# Swapping residues in an antibody against a Hymenobacter DUF7668 protein

The target is a DUF7668 domain-containing protein from Hymenobacter.

Target sequence: MHGFNKKQVSATIQHIVHLLSSGGLEQVLQGGKPSRCATEDLNAVLAEHGQRFTLPAKAPKTYLTHGEGESAELYADIRLCVDGGPSDLVLRCTLFAEHNAGHYAYRVEDLLAP

Starting antibody Fv, numbered sequentially along each chain: VH: QVQLQESGPGLVKPSETLSLTCTVSGFSLKIYAVHWVRQAPGKGLEWLGVIRDPRYQHYNTPFTSRLTISVDTSKNQFSLKLSSVTAADTAVYYCARLLLDGDPHWGQGTLVTVSS VL: EIVLTQSPDFQSVTPKEKVTITCRASQSVDDDLHWYQQKPDQSPKLLIKHASELESGIPSRFSGSGSGTDFTLTINSLEAEDAATYYCQQQDFTLITFGQGTKLEIK

Here is the predicted structure of the unmutated complex.
């Protein structure tokens, strides 16, 4: 984890999923850096699924990839849970290696069913 | 209802480009990715790649130099192009909507034969 | 890359017998291992998802077990219609791997 602490990465992902489960995608977007994706596209995905996101019983299932180049970025693909179980949806986020209280800054990049 | 249908020429000459189209209906192209899978006669299933839009696409490693997949959302069509084909590229080609939580939908497949 | 290795490659079996097919992953895939059935000239058909969950409409004689790296598909009382090739499949987010296949024939 070049510039990323494993515990703080986990805390960031748990924070994102908690925001999603308590306040939906709007809360996740407000808590992060401005998204490069159109908010209407992301909301359309949510409306089509019509489901309430929930916390997983344990840590969210996540795939992590380090960014290329000089900036310390971590790409996180987070599998979302609905009604207490796994779903087809993955939230793609970028985490930024900058100082924050308890978690990293993040940006929502995409929401899709791969 | 979800539908996927492959189409394209059944015969392609060696060294040329294999070109296929997958026409889809019944699901959102803003949400769902489409996968390409092939199967040589008498052989197993081989995953080729996936696309939802230009920002979300991935290829199986052996194909990265020859394979291009793309989407035309105005036509509800996904495309596959495989360059420099040989007899080893003879296969049934499928497009499929595959999901993390199950309920996959496959096209019926189209046979492409690479022959002189 | 995750490699899935099935065993056996081929098996000739008697109707009504129990059949066991194994799949080994080169690294842990948790329970993201699925089983497909494919009959000649047909698209693959999902049988078992997430290692052990029977897909809707699949006969209960099919079952799956395992997690991590070692997985098993079981057919408890083989029927003639079960003659087919069986594939395990890993689907972790965007990357997909298939096993090489196990062909079952009826004696």

None of these binders has been made or tested, so every structure and binding effect is a prediction.

## Serine in place of heavy-chain Arg55, aspartate in place of heavy-chain Tyr56

What happens when these CDR-H2 neighbours both shrink?

Prediction: The mutant underperforms the starting design badly in silico. Arg55 only grazes the target, while Tyr56 rests against target Arg92, Leu112 and Pro114. Losing that ring is a plausible cause, but the swaps come together and the mutant cannot be placed reliably.

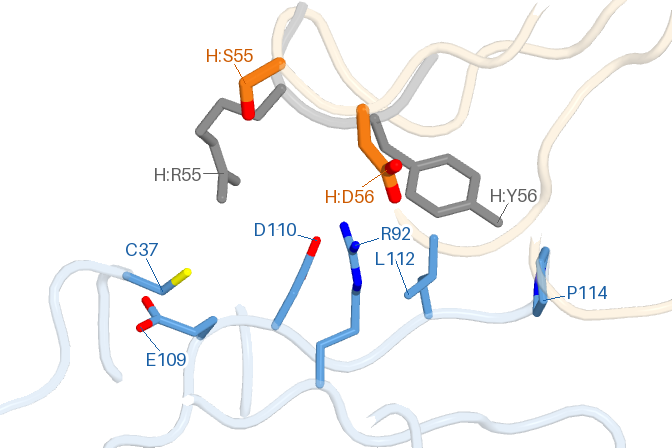
Serine and aspartate in place of heavy-chain Arg55 and Tyr56 (old side chains gray, new orange), with target Arg92, Asp110 and Leu112 in blue. In every panel, a dashed line is a polar contact in that particular model; the text counts only contacts that most of the models share.

## Tryptophan in place of heavy-chain Leu100

How does a double ring fare in CDR-H3?

Prediction: This swap is predicted to be very damaging. Leu100 nestles against target Arg79, Asp88 and Pro114, and its backbone hydrogen-bonds to Arg79. Tryptophan may be too bulky there, though no dependable complex emerges to confirm it.

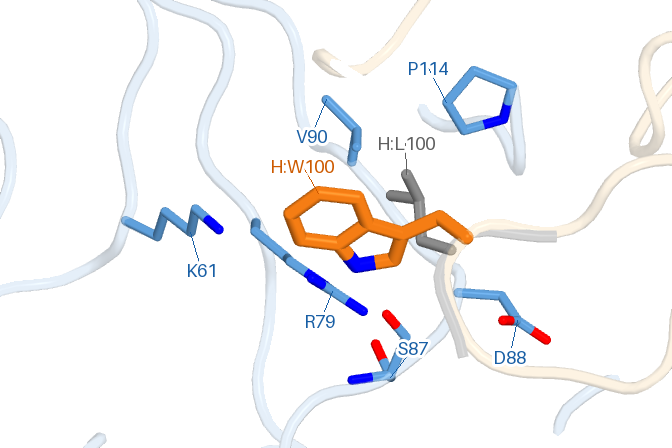
Tryptophan in place of heavy-chain Leu100, overlaid on the earlier pose beside target Arg79, Asp88 and Pro114.

## Glycine in place of heavy-chain Leu99

What follows from removing the adjacent CDR-H3 side chain?

Prediction: The mutant is expected to be a stronger binder and becomes the incumbent, the design that further swaps build on. Leu99 leans on target Asp88, whereas glycine only brushes Asp88 and Pro114. The contacts alone do not explain the gain. Perhaps glycine lets the loop settle, or spares a charged residue a greasy neighbour.

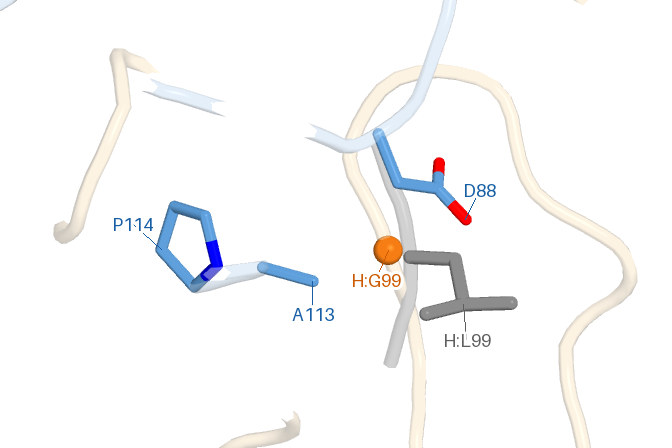
Glycine in place of heavy-chain Leu99, near target Asp88, Ala113 and Pro114.

## Tyrosine in place of heavy-chain Ile31

What does an aromatic ring do at this CDR-H1 position?

Prediction: Tyrosine is predicted to be very harmful. Ile31 touches target Val45 and Leu112 and makes a backbone-to-backbone hydrogen bond with Ala113. The mutant's placement is uncertain, but a long ring may fit poorly beside the helix carrying Val45.

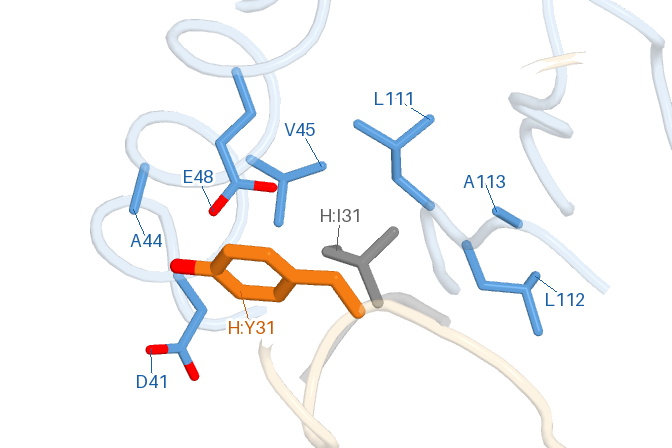
Tyrosine in place of heavy-chain Ile31, overlaid on the earlier pose near target Val45, Leu112 and Ala113.

## Tyrosine in place of heavy-chain Leu100

How does a single ring compare with leucine in CDR-H3?

Prediction: The swap is predicted to be tolerated, with no clear gain, so the incumbent stays. Tyrosine still lies against target Arg79 and Pro114 and also reaches Val90. The backbone hydrogen bond to Asp88 survives while that to Arg79 goes. Heavy-chain Arg55 gains bonds to target Arg92 and Asp110, possibly evening the balance.

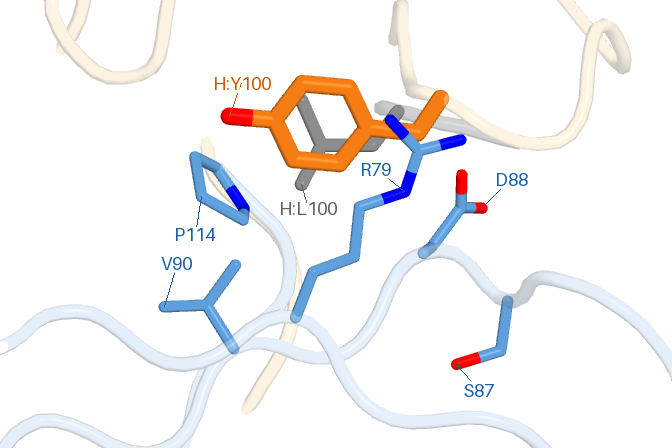
Tyrosine in place of heavy-chain Leu100, among target Arg79, Asp88, Val90 and Pro114.

## Leucine in place of light-chain Phe93

What comes of a smaller hydrophobic residue in CDR-L3?

Prediction: Leucine is predicted to be harmless but no improvement, and is not kept. It retains target Tyr63, Asp77 and Val90 while giving up Thr62 and Arg79, and heavy-chain Arg55 gains a salt bridge to target Asp110. The ring appears dispensable.

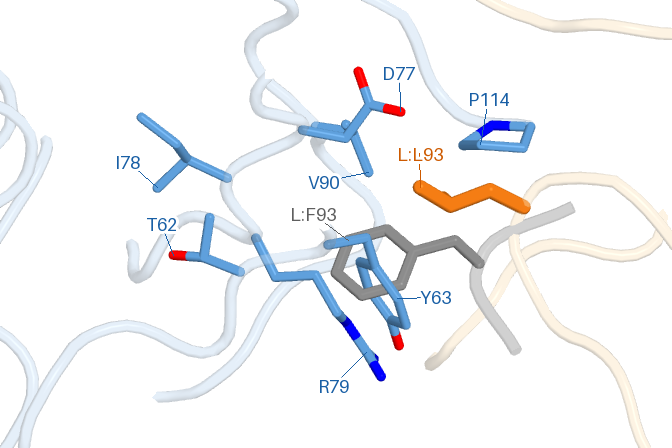
Leucine in place of light-chain Phe93, near target Tyr63, Asp77 and Val90.

## Phenylalanine in place of heavy-chain Ile31

How does CDR-H1 respond to a ring without a hydroxyl?

Prediction: This mutant is expected to be a weaker binder. Phenylalanine keeps target Val45 and the backbone bond to Ala113, but trades Leu112 for Asp41. Heavy-chain Tyr32 gains a hydrogen bond to target Glu48, yet heavy-chain Leu100 loses its bond to target Arg79, and light-chain Asp31 its salt bridge to target Lys61. The extra bulk may nudge the whole interface.

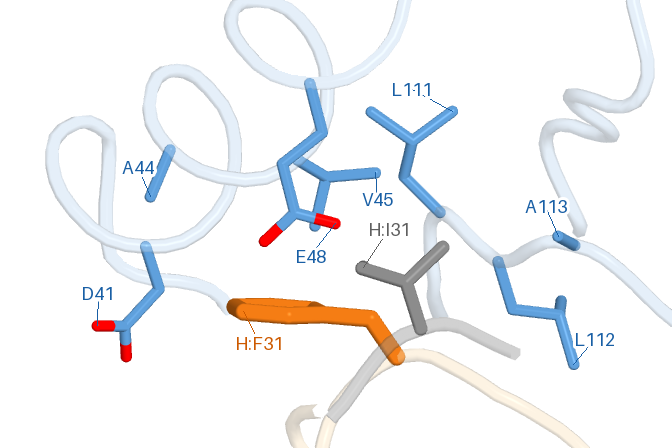
Phenylalanine in place of heavy-chain Ile31, beside target Asp41, Val45 and Ala113.

## Aspartate in place of heavy-chain Tyr56, tyrosine in place of heavy-chain Gly99

What if CDR-H2 gives up a ring and CDR-H3 acquires one?

Prediction: Together the swaps are predicted to be highly damaging, leaving no trustworthy bound arrangement. Aspartate removes the ring covering target Arg92, Leu112 and Pro114, while tyrosine adds bulk where glycine skims Asp88 and Pro114. Either could be responsible.

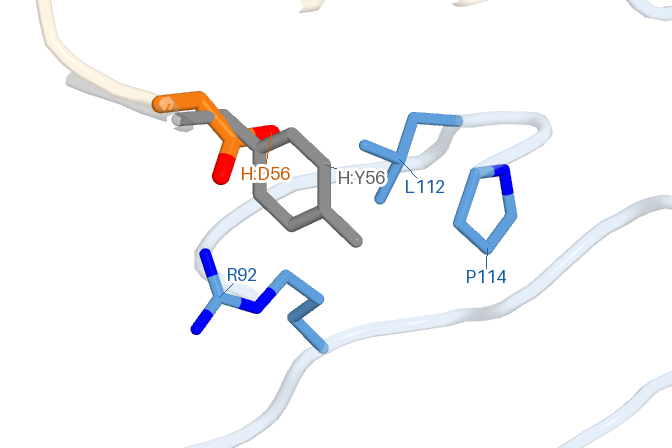
Aspartate in place of heavy-chain Tyr56, overlaid on the earlier pose with target Arg92, Leu112 and Pro114.

## Asparagine in place of heavy-chain Leu100

What does a polar residue of similar size do in CDR-H3?

Prediction: A much weaker binder is expected. Leucine lies against target Arg79 and Pro114, with backbone bonds to Arg79 and Asp88. The mutant's contacts are unresolved, but an amide probably cannot replace leucine's nonpolar surface.

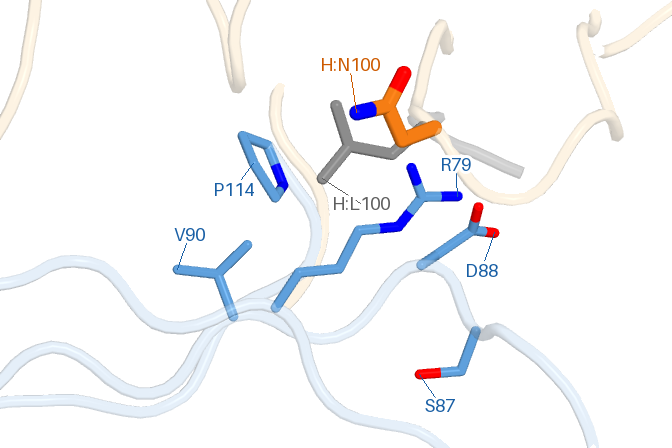
Asparagine in place of heavy-chain Leu100, overlaid on the earlier pose near target Arg79, Asp88 and Pro114.

## Histidine in place of heavy-chain Ser28

How does a larger residue fare at the CDR-H1 edge of the interface?

Prediction: In silico, the mutant underperforms by a wide margin. Ser28 scarcely reaches target Glu48, and the histidine version has no clear binding position. So faint a contact does not explain the loss.

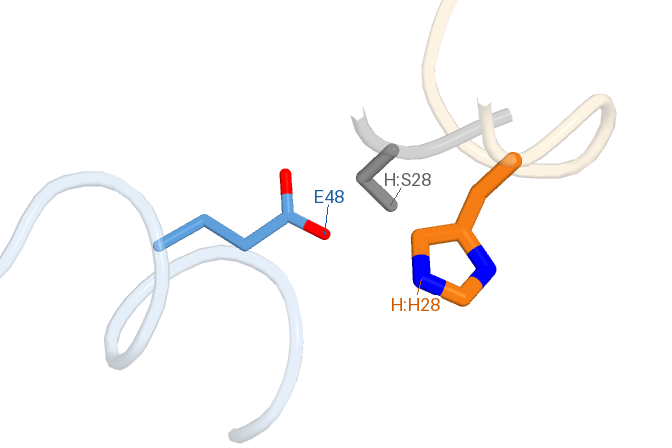
Histidine in place of heavy-chain Ser28, near target Glu48.

## Phenylalanine in place of heavy-chain Tyr32

What is the effect of removing a hydroxyl from CDR-H1?

Prediction: The swap is predicted to be very harmful. Tyr32 sits against target His49 and Ala113 and hydrogen-bonds to His49. Phenylalanine cannot make that side-chain bond, which suggests the hydroxyl matters, although the mutant's geometry is uncertain.

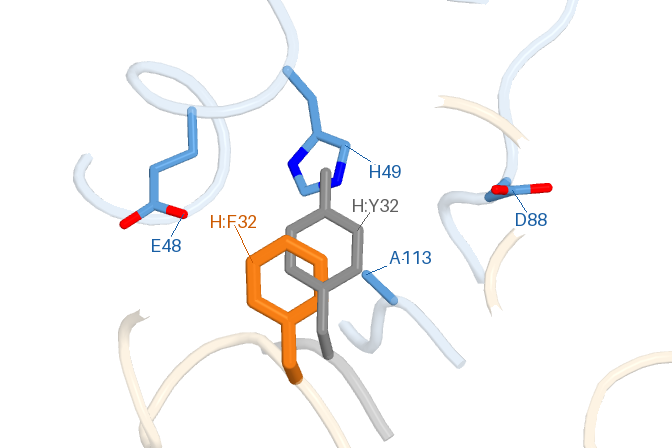
Phenylalanine in place of heavy-chain Tyr32, with target Glu48, His49 and Ala113.

## Glycine in place of light-chain Asp32

What follows from removing an acidic side chain in CDR-L1?

Prediction: This mutant is expected to be a far weaker binder. Asp32 forms salt bridges with target Lys61 and Arg79, whereas glycine holds no lasting contact. Light-chain Asp31 also lets go of Lys61, though heavy-chain Tyr32 gains a hydrogen bond to target Glu48. The basic patch seems to need an acidic partner.

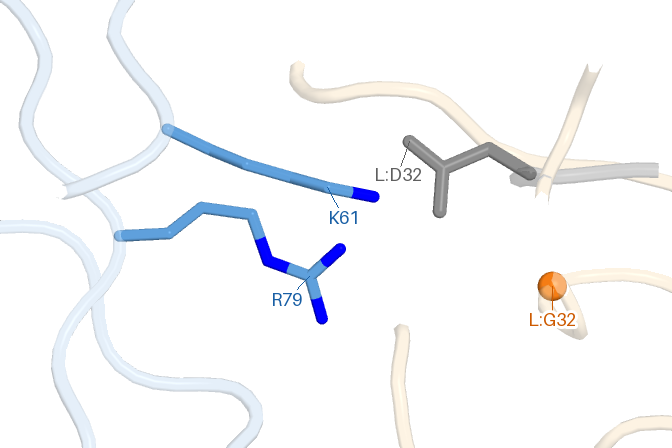
Glycine in place of light-chain Asp32, near target Lys61 and Arg79.

## Tryptophan in place of heavy-chain Ser28, isoleucine in place of heavy-chain Leu100

How do a CDR-H1 ring and a shifted CDR-H3 branch combine?

Prediction: The pair underperforms severely in silico, with no convincing complex. Tryptophan enlarges a residue that only grazes target Glu48, and isoleucine reshapes the side chain meeting Arg79 and Pro114. Both positions have already proved sensitive, so the blame cannot be assigned.

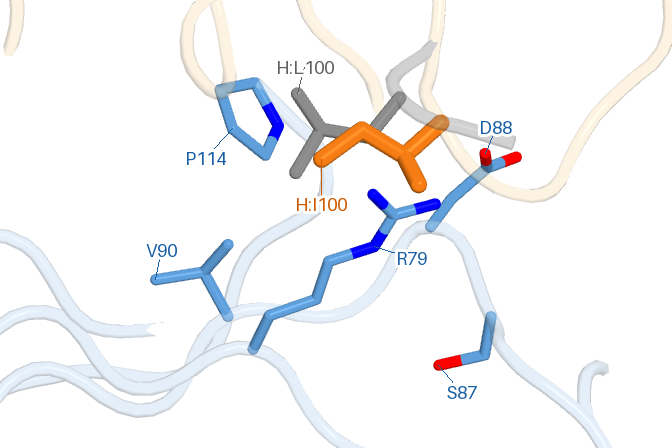
Isoleucine in place of heavy-chain Leu100, overlaid on the earlier pose beside target Arg79, Asp88 and Pro114.

## Tryptophan in place of both heavy-chain Ile31 and heavy-chain Tyr56

What do larger hydrophobic surfaces do in CDR-H1 and CDR-H2?

Prediction: The combination is predicted to be very damaging. Both original residues touch target Leu112, with Ile31 also on Val45 and Tyr56 on Arg92 and Pro114. Crowding would fit the other rings tried at position 31, but the new contacts are unknown and neither swap is isolated.

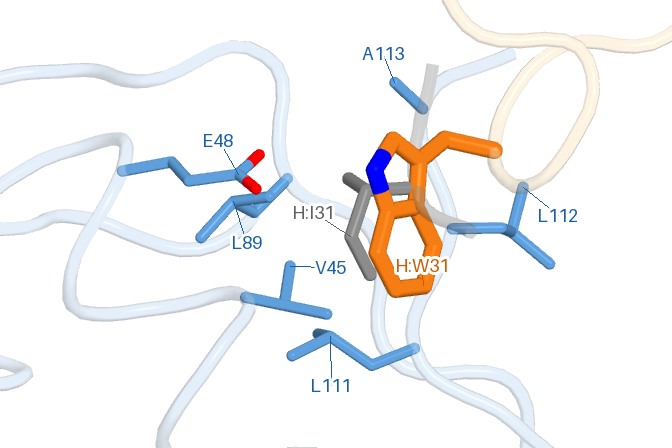
Tryptophan in place of heavy-chain Ile31, near target Val45, Glu48 and Leu112.

## Isoleucine in place of heavy-chain Tyr56, proline in place of heavy-chain Asp101

What happens with nonpolar replacements in CDR-H2 and CDR-H3?

Prediction: Much weaker binding is expected, and no reliable placement emerges. Isoleucine removes the ring facing target Arg92, Leu112 and Pro114. Asp101 forms a salt bridge with target Arg79, touches Ser87 and bonds to Asp88 through its backbone. Proline lacks both the charge and a backbone NH, so either swap could hurt.

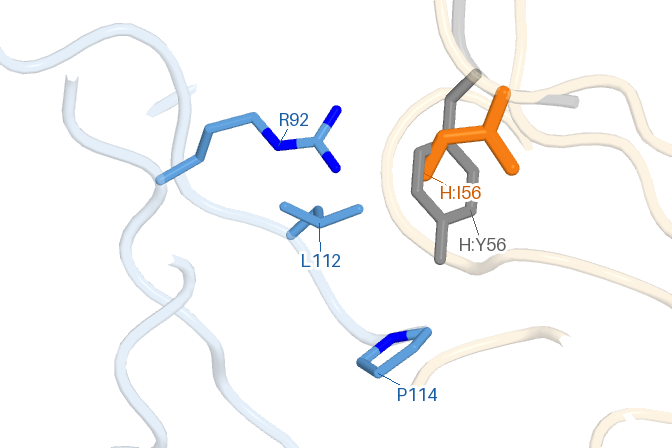
Isoleucine in place of heavy-chain Tyr56, with target Arg92, Leu112 and Pro114.

## Phenylalanine in place of heavy-chain Tyr32, proline in place of heavy-chain Gly99

How does a stiffer CDR-H3 combine with the CDR-H1 hydroxyl removal?

Prediction: These swaps are predicted to be highly harmful. Phenylalanine, which cannot hydrogen-bond to target His49 as tyrosine does, is already costly alone. Without a credible complex, proline's effect where glycine brushes target Asp88 and Pro114 stays unknown.

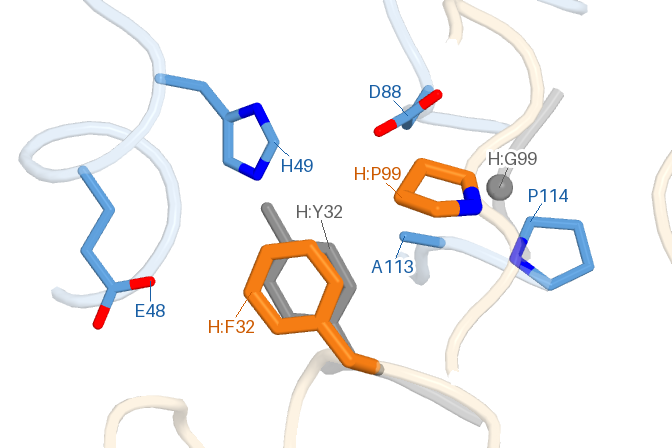
Phenylalanine and proline in place of heavy-chain Tyr32 and Gly99, overlaid on the earlier pose near target His49, Asp88 and Pro114.

## Asparagine in place of heavy-chain Asp101

What comes of turning this CDR-H3 acid into an amide?

Prediction: The mutant outperforms the incumbent in silico and replaces it, carrying Gly99 along. Asparagine gives up the salt bridge to target Arg79 but keeps the Ser87 contact and the backbone bond to Asp88. It also settles against Pro86 and Asp88 and hydrogen-bonds to the Pro86 backbone. An amide can donate that bond, and probably sits more comfortably beside acidic Asp88.

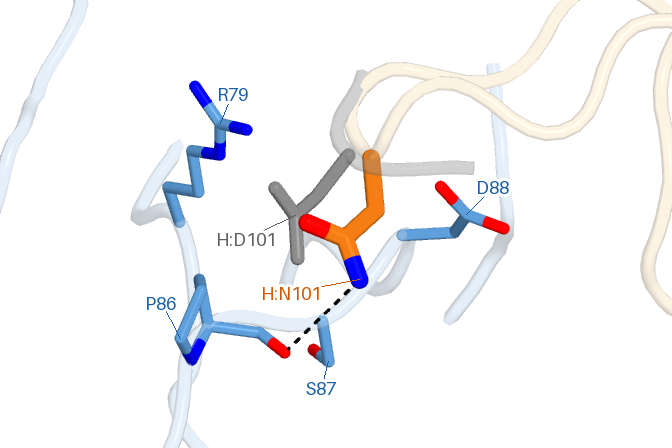
Asparagine in place of heavy-chain Asp101, beside target Arg79, Pro86, Ser87 and Asp88.

## Arginine in place of light-chain Gln91, serine in place of light-chain Phe93

What do a positive charge and a small polar residue do in CDR-L3?

Prediction: The pair is predicted to be advantageous, and both swaps join the incumbent. Where Gln91 hardly meets target Pro114, arginine hydrogen-bonds to its backbone. Serine sheds the ring's contacts with target Lys61, Thr62, Arg79 and Val90, but stays against Tyr63 and Asp77 and hydrogen-bonds to Asp77.

Light-chain Asp32 and Asp92 now engage target Tyr63, while heavy-chain Asn101 loses its packing against target Ser87 and Asp88. New polar bonds may outweigh the lost surface, but neither swap can take the credit alone.

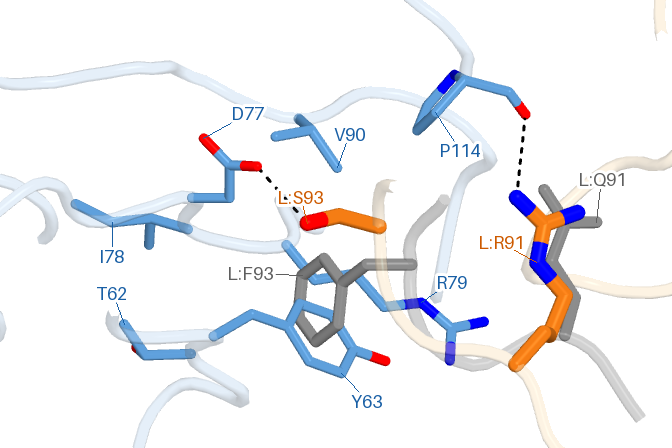
Arginine and serine in place of light-chain Gln91 and Phe93, with target Tyr63, Asp77 and Pro114.

## The swaps carried forward

The best design combines heavy-chain Gly99 and Asn101 with light-chain Arg91 and Ser93, and is expected to be a far stronger binder than the starting antibody.

Final sequence: VH: QVQLQESGPGLVKPSETLSLTCTVSGFSLKIYAVHWVRQAPGKGLEWLGVIRDPRYQHYNTPFTSRLTISVDTSKNQFSLKLSSVTAADTAVYYCARLGLNGDPHWGQGTLVTVSS VL: EIVLTQSPDFQSVTPKEKVTITCRASQSVDDDLHWYQQKPDQSPKLLIKHASELESGIPSRFSGSGSGTDFTLTINSLEAEDAATYYCQQRDSTLITFGQGTKLEIK

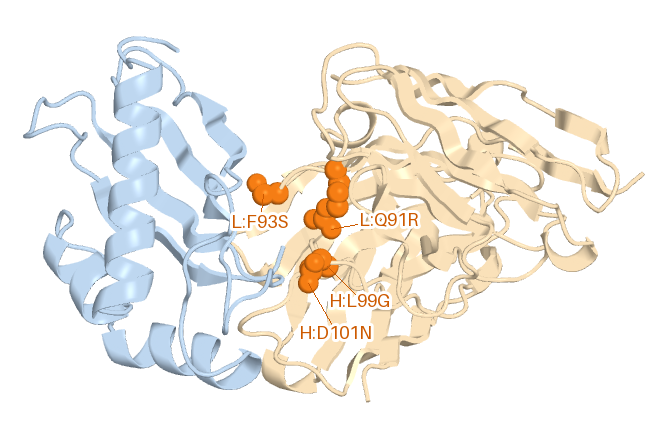
The final complex, with the target pale blue, the binder pale orange and the changed side chains as orange spheres.

## What this target wants

The predictions favor a grip on target Leu112, Ala113 and Pro114. Heavy-chain Ile31 and Ala33 bond to the Ala113 backbone, Tyr56 covers Leu112 and Pro114, and Arg52 pairs with target Asp110. Beside the target helix, heavy-chain position 31 favors isoleucine over rings, and position 32 favors tyrosine with its hydroxyl.

In heavy-chain CDR-H3, the preferences are glycine at 99, leucine or tyrosine at 100, and a neutral amide at 101 facing the target's Pro86 to Asp88 loop. On the light chain, they are an acid at 32 facing target Lys61, and Arg91 with Ser93 as hydrogen-bonding partners for target Pro114 and Asp77.

The predictions argue against tryptophan or asparagine at heavy-chain 100, histidine at heavy-chain 28 and glycine at light-chain 32. Replacing heavy-chain Tyr56 also looks risky, although every such mutant carries a second swap.